Tuning a nanobody against a Dermacoccus phosphatase

The target is D,D-heptose 1,7-bisphosphate phosphatase from Dermacoccus: MTVTPTREWLCGLAHEPLPRPTTAGGLDAVLLDRDGTLNILKPGYRTLGDFELLPGAAESVARLNALGVPVVLVTNQRGISTGALTWDALATVHAHLVEQLAAEGAHLDDIRLCPHASGECTCRKPSPGLIDAVVAENGWIGRKRTLFVGDAESDEEAAKAAGVHFLGVASDVGLIDVVDSVLTLWERPRSSTS

The binder starts as this nanobody: EVQLLESGGGLVQAGDSLRLSCAASGRTISTYPMGWFRQAPGKEREFVAAILPFSGITYYADSVKGRFTISRDNAKNTVYLQMNSLKPEDTAIYYCAAAYILLLPRIKRPRAYDYWGQGTQVTVSS

The predicted pose of the binder on its target:
Amino acid sequence: MTVTPTREWLCGLAHEPLPRPTTAGGLDAVLLDRDGTLNILKPGYRTLGDFELLPGAAESVARLNALGVPVVLVTNQRGISTGALTWDALATVHAHLVEQLAAEGAHLDDIRLCPHASGECTCRKPSPGLIDAVVAENGWIGRKRTLFVGDAESDEEAAKAAGVHFLGVASDVGLIDVVDSVLTLWERPRSSTS
Amino acid sequence: EVQLLESGGGLVQAGDSLRLSCAASGRTISTYPMGWFRQAPGKEREFVAAILPFSGITYYADSVKGRFTISRDNAKNTVYLQMNSLKPEDTAIYYCAAAYILLLPRIKRPRAYDYWGQGTQVTVSS
């Protein structure tokens, strides 16, 4: 019997509901870009042999996990559409990413990716489709309590289009650049003060 | 296209040990997260154990911790479940599963796994 993966990587349309935080912090969800936010940004597409986390990335994700908010990876991977990257190769890179995070007690709650080239969809950043899907599939998530962290202009544009907050990072520093700011945002009172 | 075939089930007495094998074909499983699930009559399929492909980190259901051990042999393209100190409540059909991509919060969820074997019966008599 042969099973071919379908749809689980198409703009998040076939994803499981995210875990709802049990505490009433200031954030409902944190969305992270991959390249330049979690792992070292390099030309081309990542393979198992060249995928390397940025310093402090796994520890920073663990600190976000400790808040109880879902942490979702949001990434463009046009190499799938162009044939430069196979689904097997991408799955292998992400399996390795998951294990590198686990080594520091960290995890991701979902991965949303766009496999399309420019003009082939509405999900590829800077379009907001991947972010919109997370919110639409999890009705308890407020856009004003959602944060997207990324290193590129397309990440900031996608966040603005989706009506969510954005924190930019230097692509050679990544998530550790802003993790304390994210914790501060989480600690803010919810609707009673704004 | 991964095909999984479980073997090693049977009828044993409480306290006995049994080793299940899951032979994979069609593709090498060296990069696949692998798991074991079980289903007793009238119950939903439940998580037993999982093993990650690169680190070899293992996960177990609370009901089997300390008694069951999952392992893999990449040279034989096979995953094992060593079951010690078996109890009547371990009676079930045991299924081997593989995931294309597996997020850790979903490791105990059958829906997170893409490839399944046909299962092997384990019956533990008192």

The site includes a helical stretch of the target, from W87 to A103, and the nearby segment H107 to I111. The binder's CDR1 loop meets target D88 and T92, and CDR2 gathers around target E99. CDR3 covers target A91, V98 and I111 and reaches the acidic E16 and D110. Numbering is sequential along each chain and follows no antibody scheme, and every swap is in the binder. All structures and effects on binding are computed, with none measured in the laboratory.

The first design makes the swap I101→V in CDR3, where the isoleucine rests against target A91. Predicted affinity increases, and this becomes the running best. The pose shifts, and valine touches target C11 and H94 as well as A91. Binder L103 reaches target L13 and binder R106 hydrogen-bonds to the backbone of target A14, while binder Y100 lets go of target W87 and D88. Being one carbon smaller probably lets valine settle the loop more snugly.

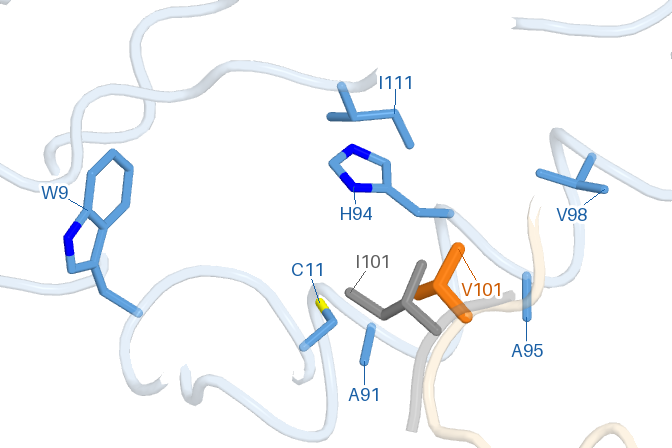
I101→V is shown with the old side chain gray, the new one orange, and target residues including C11, A91 and H94 blue. Throughout, dashed lines are the polar contacts of just the one model drawn; some don't hold up in repeat predictions, and the text doesn't count them.

Building on V101, the next design pairs L52→P with Y100→V. The leucine lies against target E99, and the tyrosine now touches target C11 and A91. The pair is predicted to be tolerated, with no gain, so it is not kept. Proline still meets target E99 and valine finds target W9, but the recent contacts with target L13 and A14 disappear. Gains and losses may cancel.

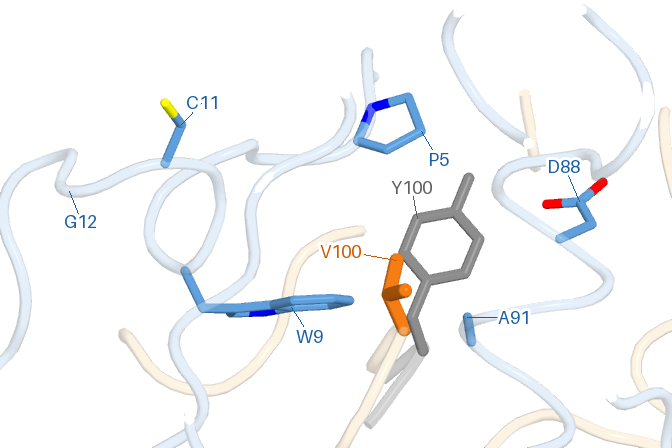
Y100→V is shown with target W9, C11, D88 and A91.

L52→K and R106→L come together. Binder L52 touches target E99, while R106 forms a salt bridge with target D110, leans on E16 and hydrogen-bonds to the backbones of A14 and D109. The calculation strongly disfavors this design. It gives no reliable pose from which to read contacts. Leucine cannot supply arginine's charge or side-chain hydrogen bonds, which is a plausible cause, though the lysine may contribute.

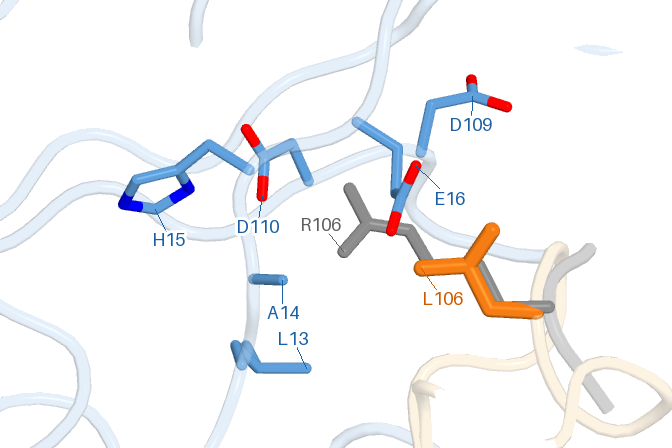
R106→L is laid onto the earlier pose beside target A14, E16, D109 and D110.

Another design combines L104→P and K108→H in CDR3. The leucine sits on target V98 and A102, and the lysine has no steady partner. Predicted affinity is about unchanged, and the running best stands. Proline touches target V98 and H107, while histidine stays free. Binder I57 also gains target A102, and binder L103 gains target V98, so added contacts alone do not guarantee a better prediction.

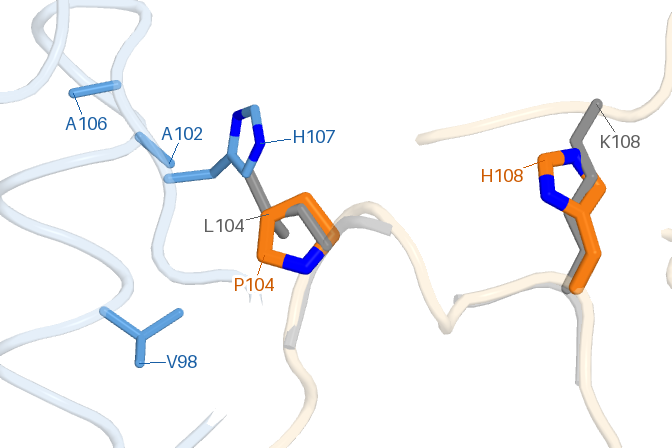
L104→P and K108→H appear with target V98, A102 and H107.

V101→D puts an acid where valine meets target C11, A91 and H94. By the model, this design is much less likely to bind. Aspartate touches target W9 instead, and the contacts with target L13 and A14 are lost, although binder Y100 regains target D88. Stripping water from a charged group is costly, so this largely nonpolar spot probably suits aspartate less than either valine or isoleucine.

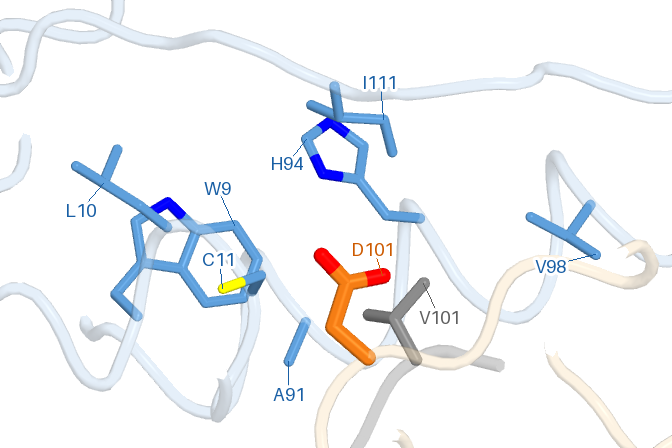
V101→D is shown among target W9, C11, A91 and H94.

L52→I moves a branch in the CDR2 side chain that lies against target E99. Predicted affinity decreases, so leucine stays. Isoleucine touches the same residue, and the contacts do not explain the drop.

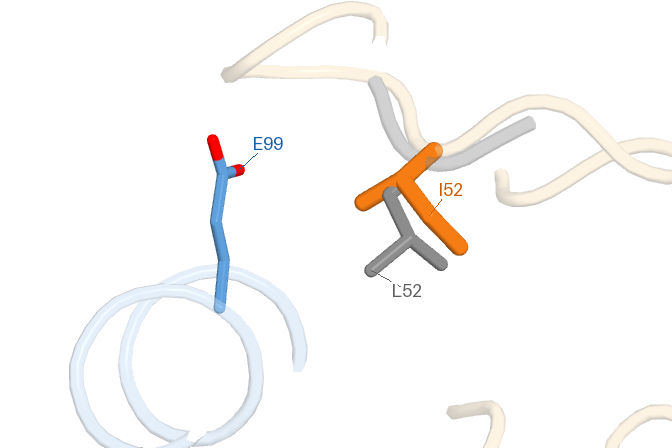
L52→I is shown next to target E99.

The next design carries F54→K and P105→Y. The phenylalanine nestles among target L48, A95, H96 and E99, with a backbone hydrogen bond to E99, and the proline rests on target H107. Together the swaps are predicted to be very damaging. The model cannot place the binder with confidence. Lysine may be a poor substitute for a flat nonpolar ring, and tyrosine may disturb CDR3, but their effects cannot be separated here.

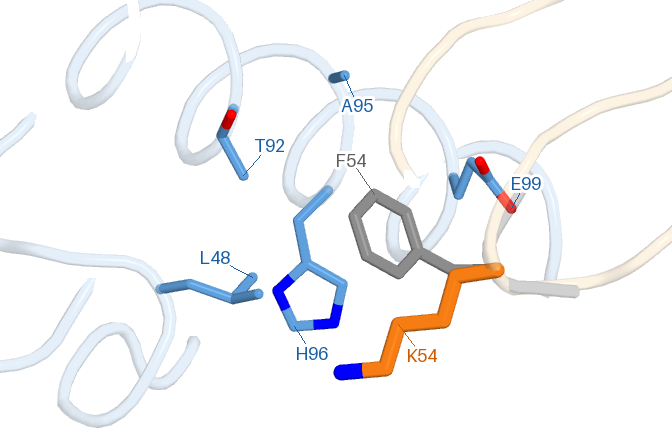
F54→K is overlaid on the earlier pose with target L48, A95, H96 and E99.

I57→V and Y59→W alter CDR2 residues that have no lasting contact with the target in the running best. The calculation is indifferent, and neither is carried forward. The new side chains also make no steady contact, which likely explains the lack of effect.

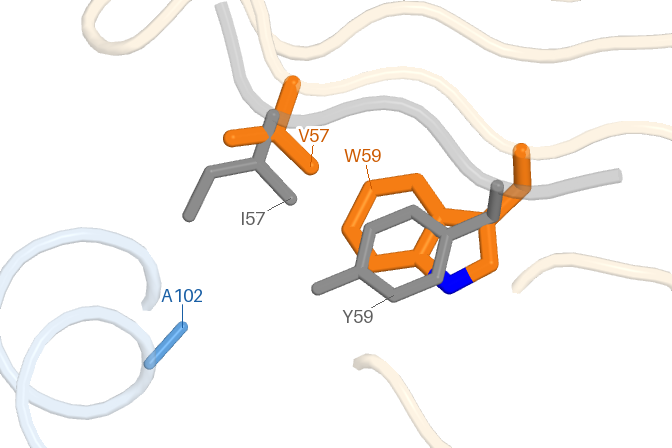
I57→V and Y59→W are drawn with target A102.

F54→R, made alone, replaces the ring lying among target L48, A95, H96 and E99. Predicted affinity decreases sharply, and no dependable pose emerges. A positive charge might look attractive beside target E99, but the fit of the phenyl ring seems to matter more.

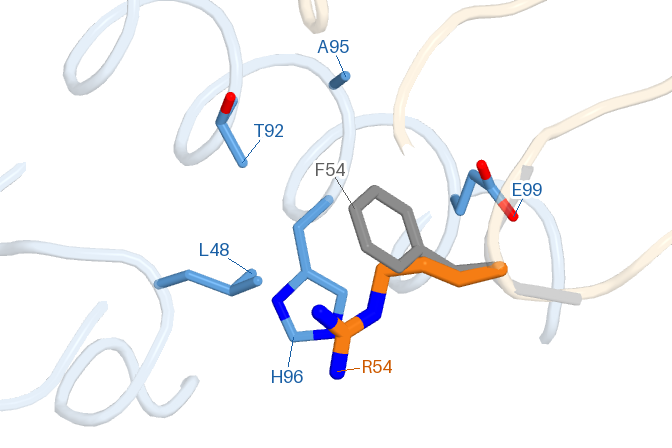
F54→R is placed on the earlier pose among target L48, A95, H96 and E99.

R27→L is then paired with D114→G. The CDR1 arginine forms a salt bridge with target D88, while the CDR3 aspartate only grazes target C11 and G12. This design is heavily disfavored by the calculation, which leaves its placement uncertain. Losing the salt bridge is one likely cost, and a flexible glycine could also loosen the base of CDR3.

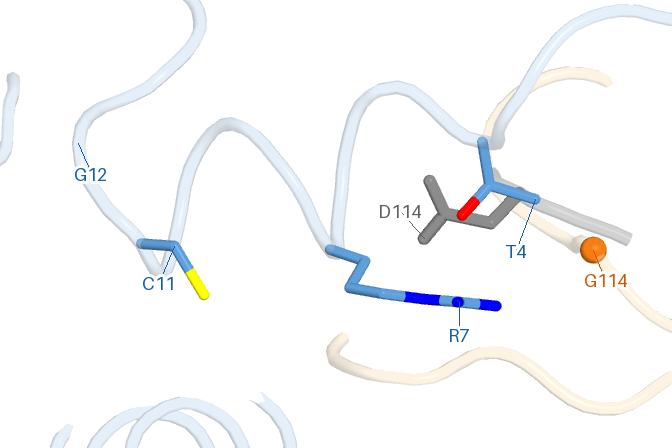
D114→G is shown with target T4, R7, C11 and G12.

R27→N comes with L103→F. Here the arginine that pairs with target D88 changes along with a leucine lying against target L13, D110 and I111. The model finds binding far less likely and settles on no clear pose. Asparagine is short and uncharged, and phenylalanine may crowd the leucine's space. Both designs lacking R27 fare badly, but neither isolates its role.

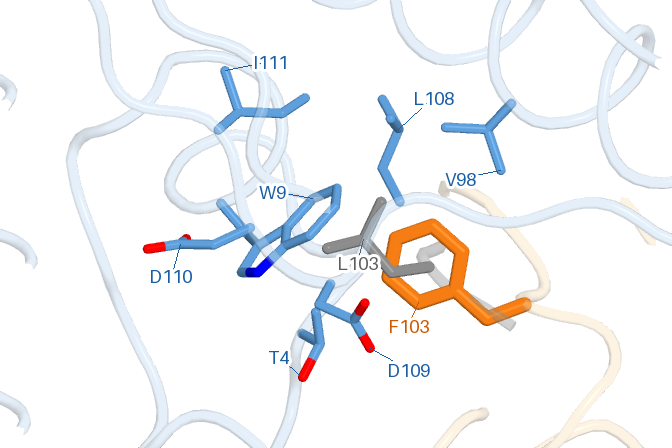
L103→F appears with target V98, L108, D110 and I111.

G56→S and L102→Y change residues that only brush the target, at E99 and V98 respectively. The combination is predicted to be severely damaging. There is no trustworthy pose, and such light contacts do not explain the loss. Glycine may permit a tight turn in CDR2, or tyrosine may be too bulky for its place in CDR3.

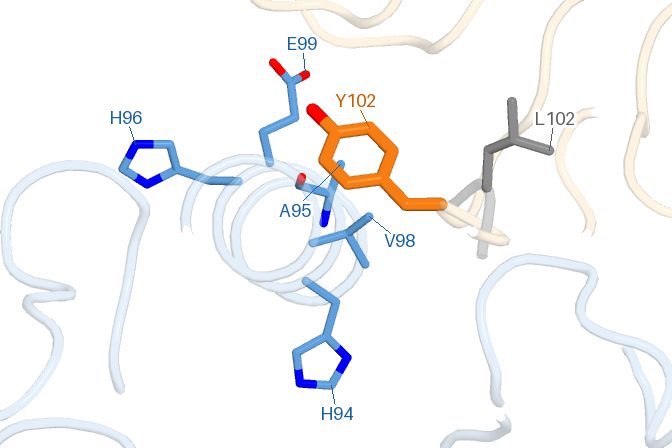
L102→Y is laid onto the earlier pose near target H94, A95, V98 and E99.

Y100→M exchanges the ring touching target C11 and A91 for a flexible nonpolar chain. Predicted affinity holds about level, and the swap is not kept. Methionine lies against target W87, D88 and A91, while the binder's contacts with target L13 and A14 are lost. As the earlier valine also suggests, this position does not seem to need an aromatic ring.

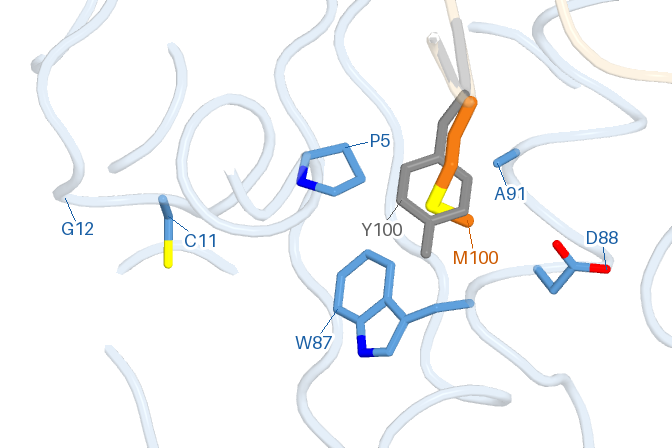
Y100→M is shown with target C11, W87, D88 and A91.

F54→Y adds a hydroxyl to the ring that contacts target L48, A95, H96 and E99. The calculation disfavors it by a wide margin and offers no reliable pose. The hydroxyl may lack room or a hydrogen-bond partner. Taken with the lysine and arginine designs, this suggests a closely fitting nonpolar site.

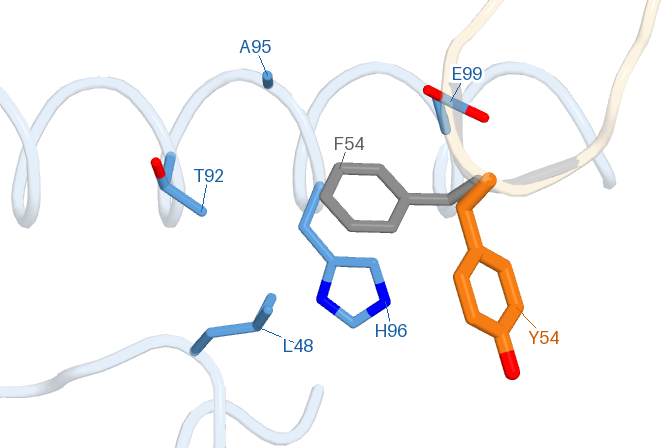
F54→Y is superimposed on the earlier pose with target L48, A95, H96 and E99.

The next design joins Y32→N and R109→E. The tyrosine lightly touches target D88, and the arginine makes a salt bridge with target E16. Predicted affinity decreases greatly. The pose shifts, neither new residue holds a contact, and binder R106 loses its hydrogen bonds to the backbones of target A14 and D109. Repulsion between the new glutamate and target E16 is a plausible cause, although the CDR1 swap may share responsibility.

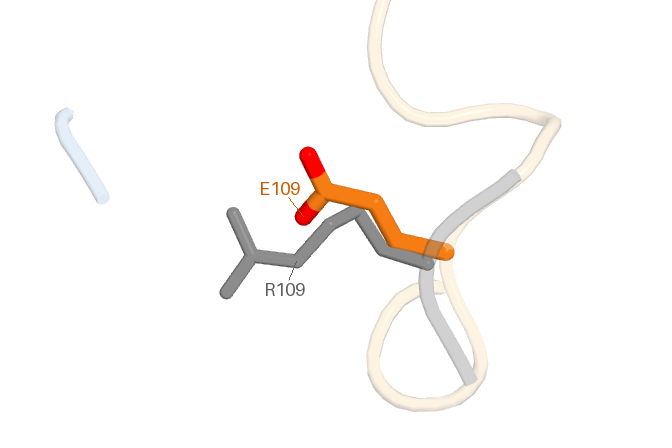
R109→E is shown with the old binder laid onto the new pose and no target residue near enough to draw.

Y100→R is combined with L104→P. The tyrosine touches target C11 and A91, and the leucine touches target V98 and A102. The pair is predicted to be advantageous, and both swaps join V101 in the running best. Arginine rests on target A91, and proline on target V98 and H107. Binder I57 gains target A102, and binder L103 gains target V98 and L108. Proline may stiffen the loop in a useful shape, and arginine may suit the acidic surroundings, though it shows no salt bridge. The same proline brings no gain alongside K108→H, and arginine is not tested alone, so the credit belongs to the pair.

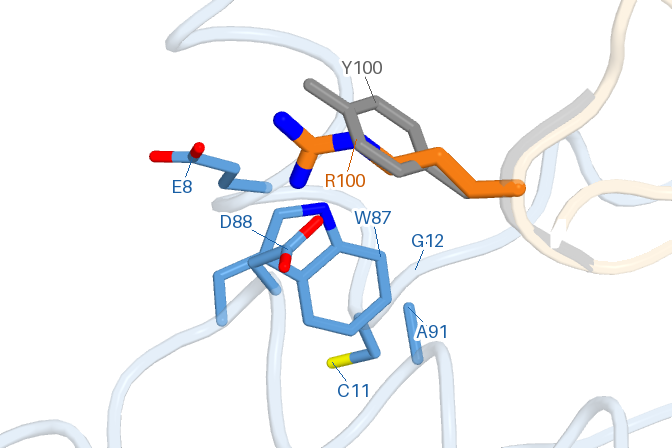
Y100→R is drawn with target C11, W87, D88 and A91.

On this new background, P53→K replaces a CDR2 proline that only skims target E99. The design is far less likely to bind, by the model, and its pose is unresolved. So faint a contact hardly explains the result. Proline may instead shape the backbone that presents binder F54.

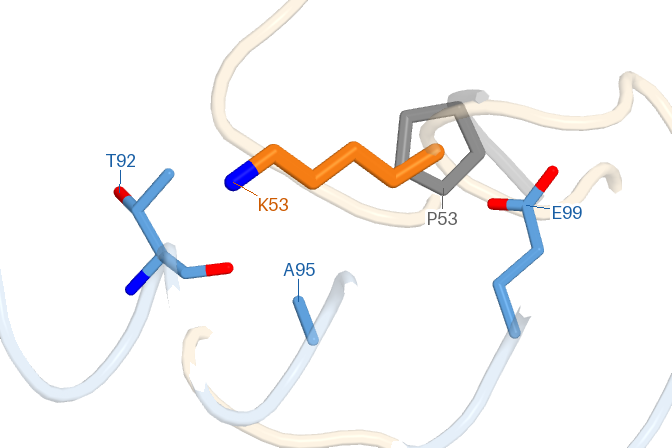
P53→K is laid onto the earlier pose beside target T92, A95 and E99.

L52→F and R100→S change the residues resting on target E99 and A91 respectively. Predicted affinity decreases steeply, and the running best is retained. With no convincing pose, the reason is uncertain. Phenylalanine could crowd CDR2, and serine could be too short to reach the helix.

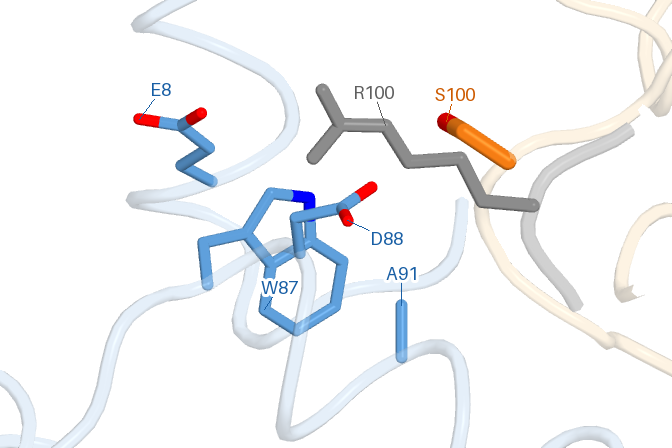
R100→S is overlaid on the earlier pose with target E8, W87, D88 and A91.

The best design overall carries Y100→R, I101→V and L104→P: EVQLLESGGGLVQAGDSLRLSCAASGRTISTYPMGWFRQAPGKEREFVAAILPFSGITYYADSVKGRFTISRDNAKNTVYLQMNSLKPEDTAIYYCAAARVLLPPRIKRPRAYDYWGQGTQVTVSS

Its predicted affinity is far higher than that of the starting nanobody, though the model has only moderate confidence in the interface.

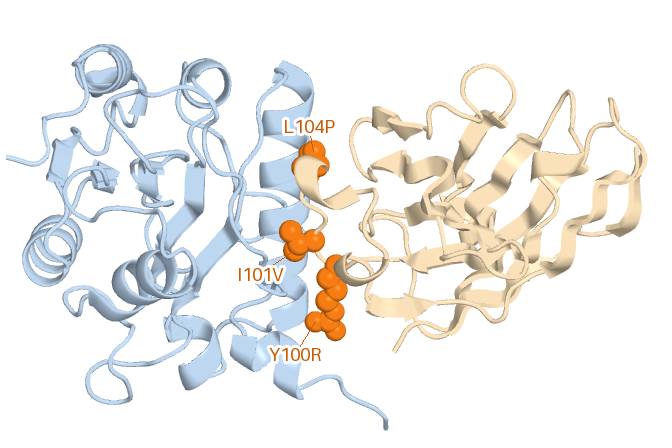
The whole final complex is shown with the target pale blue, the binder pale orange, and the side chains that differ from the start as orange spheres.

Against this target, the predictions favor a nonpolar center in CDR3. Binder V101 fits by target A91 and H94, binder L103 spreads from target L13 to V98 and I111, and binder P104 and P105 lie against target H107. Position 101 does best with a small hydrophobic side chain and poorly with an acid. Position 100 is more permissive, with arginine favored in company with P104. In CDR2, the predictions favor phenylalanine at 54, proline at 53 and leucine at 52, beside the hydrogen bonds from binder S55 to target E99.

Around that center, the predictions favor arginines facing the target's acids: binder R27 with target D88, binder R106 with target D110, and binder R109 and R111 with target E16. That advice rests on modelled contacts and paired swaps, so each arginine's share is uncertain. The changes to avoid are removing or reversing these charges, putting polar groups at 54, and enlarging 56 and 102 together. Even conservative swaps in CDR2, such as L52→I and F54→Y, can lower predicted affinity.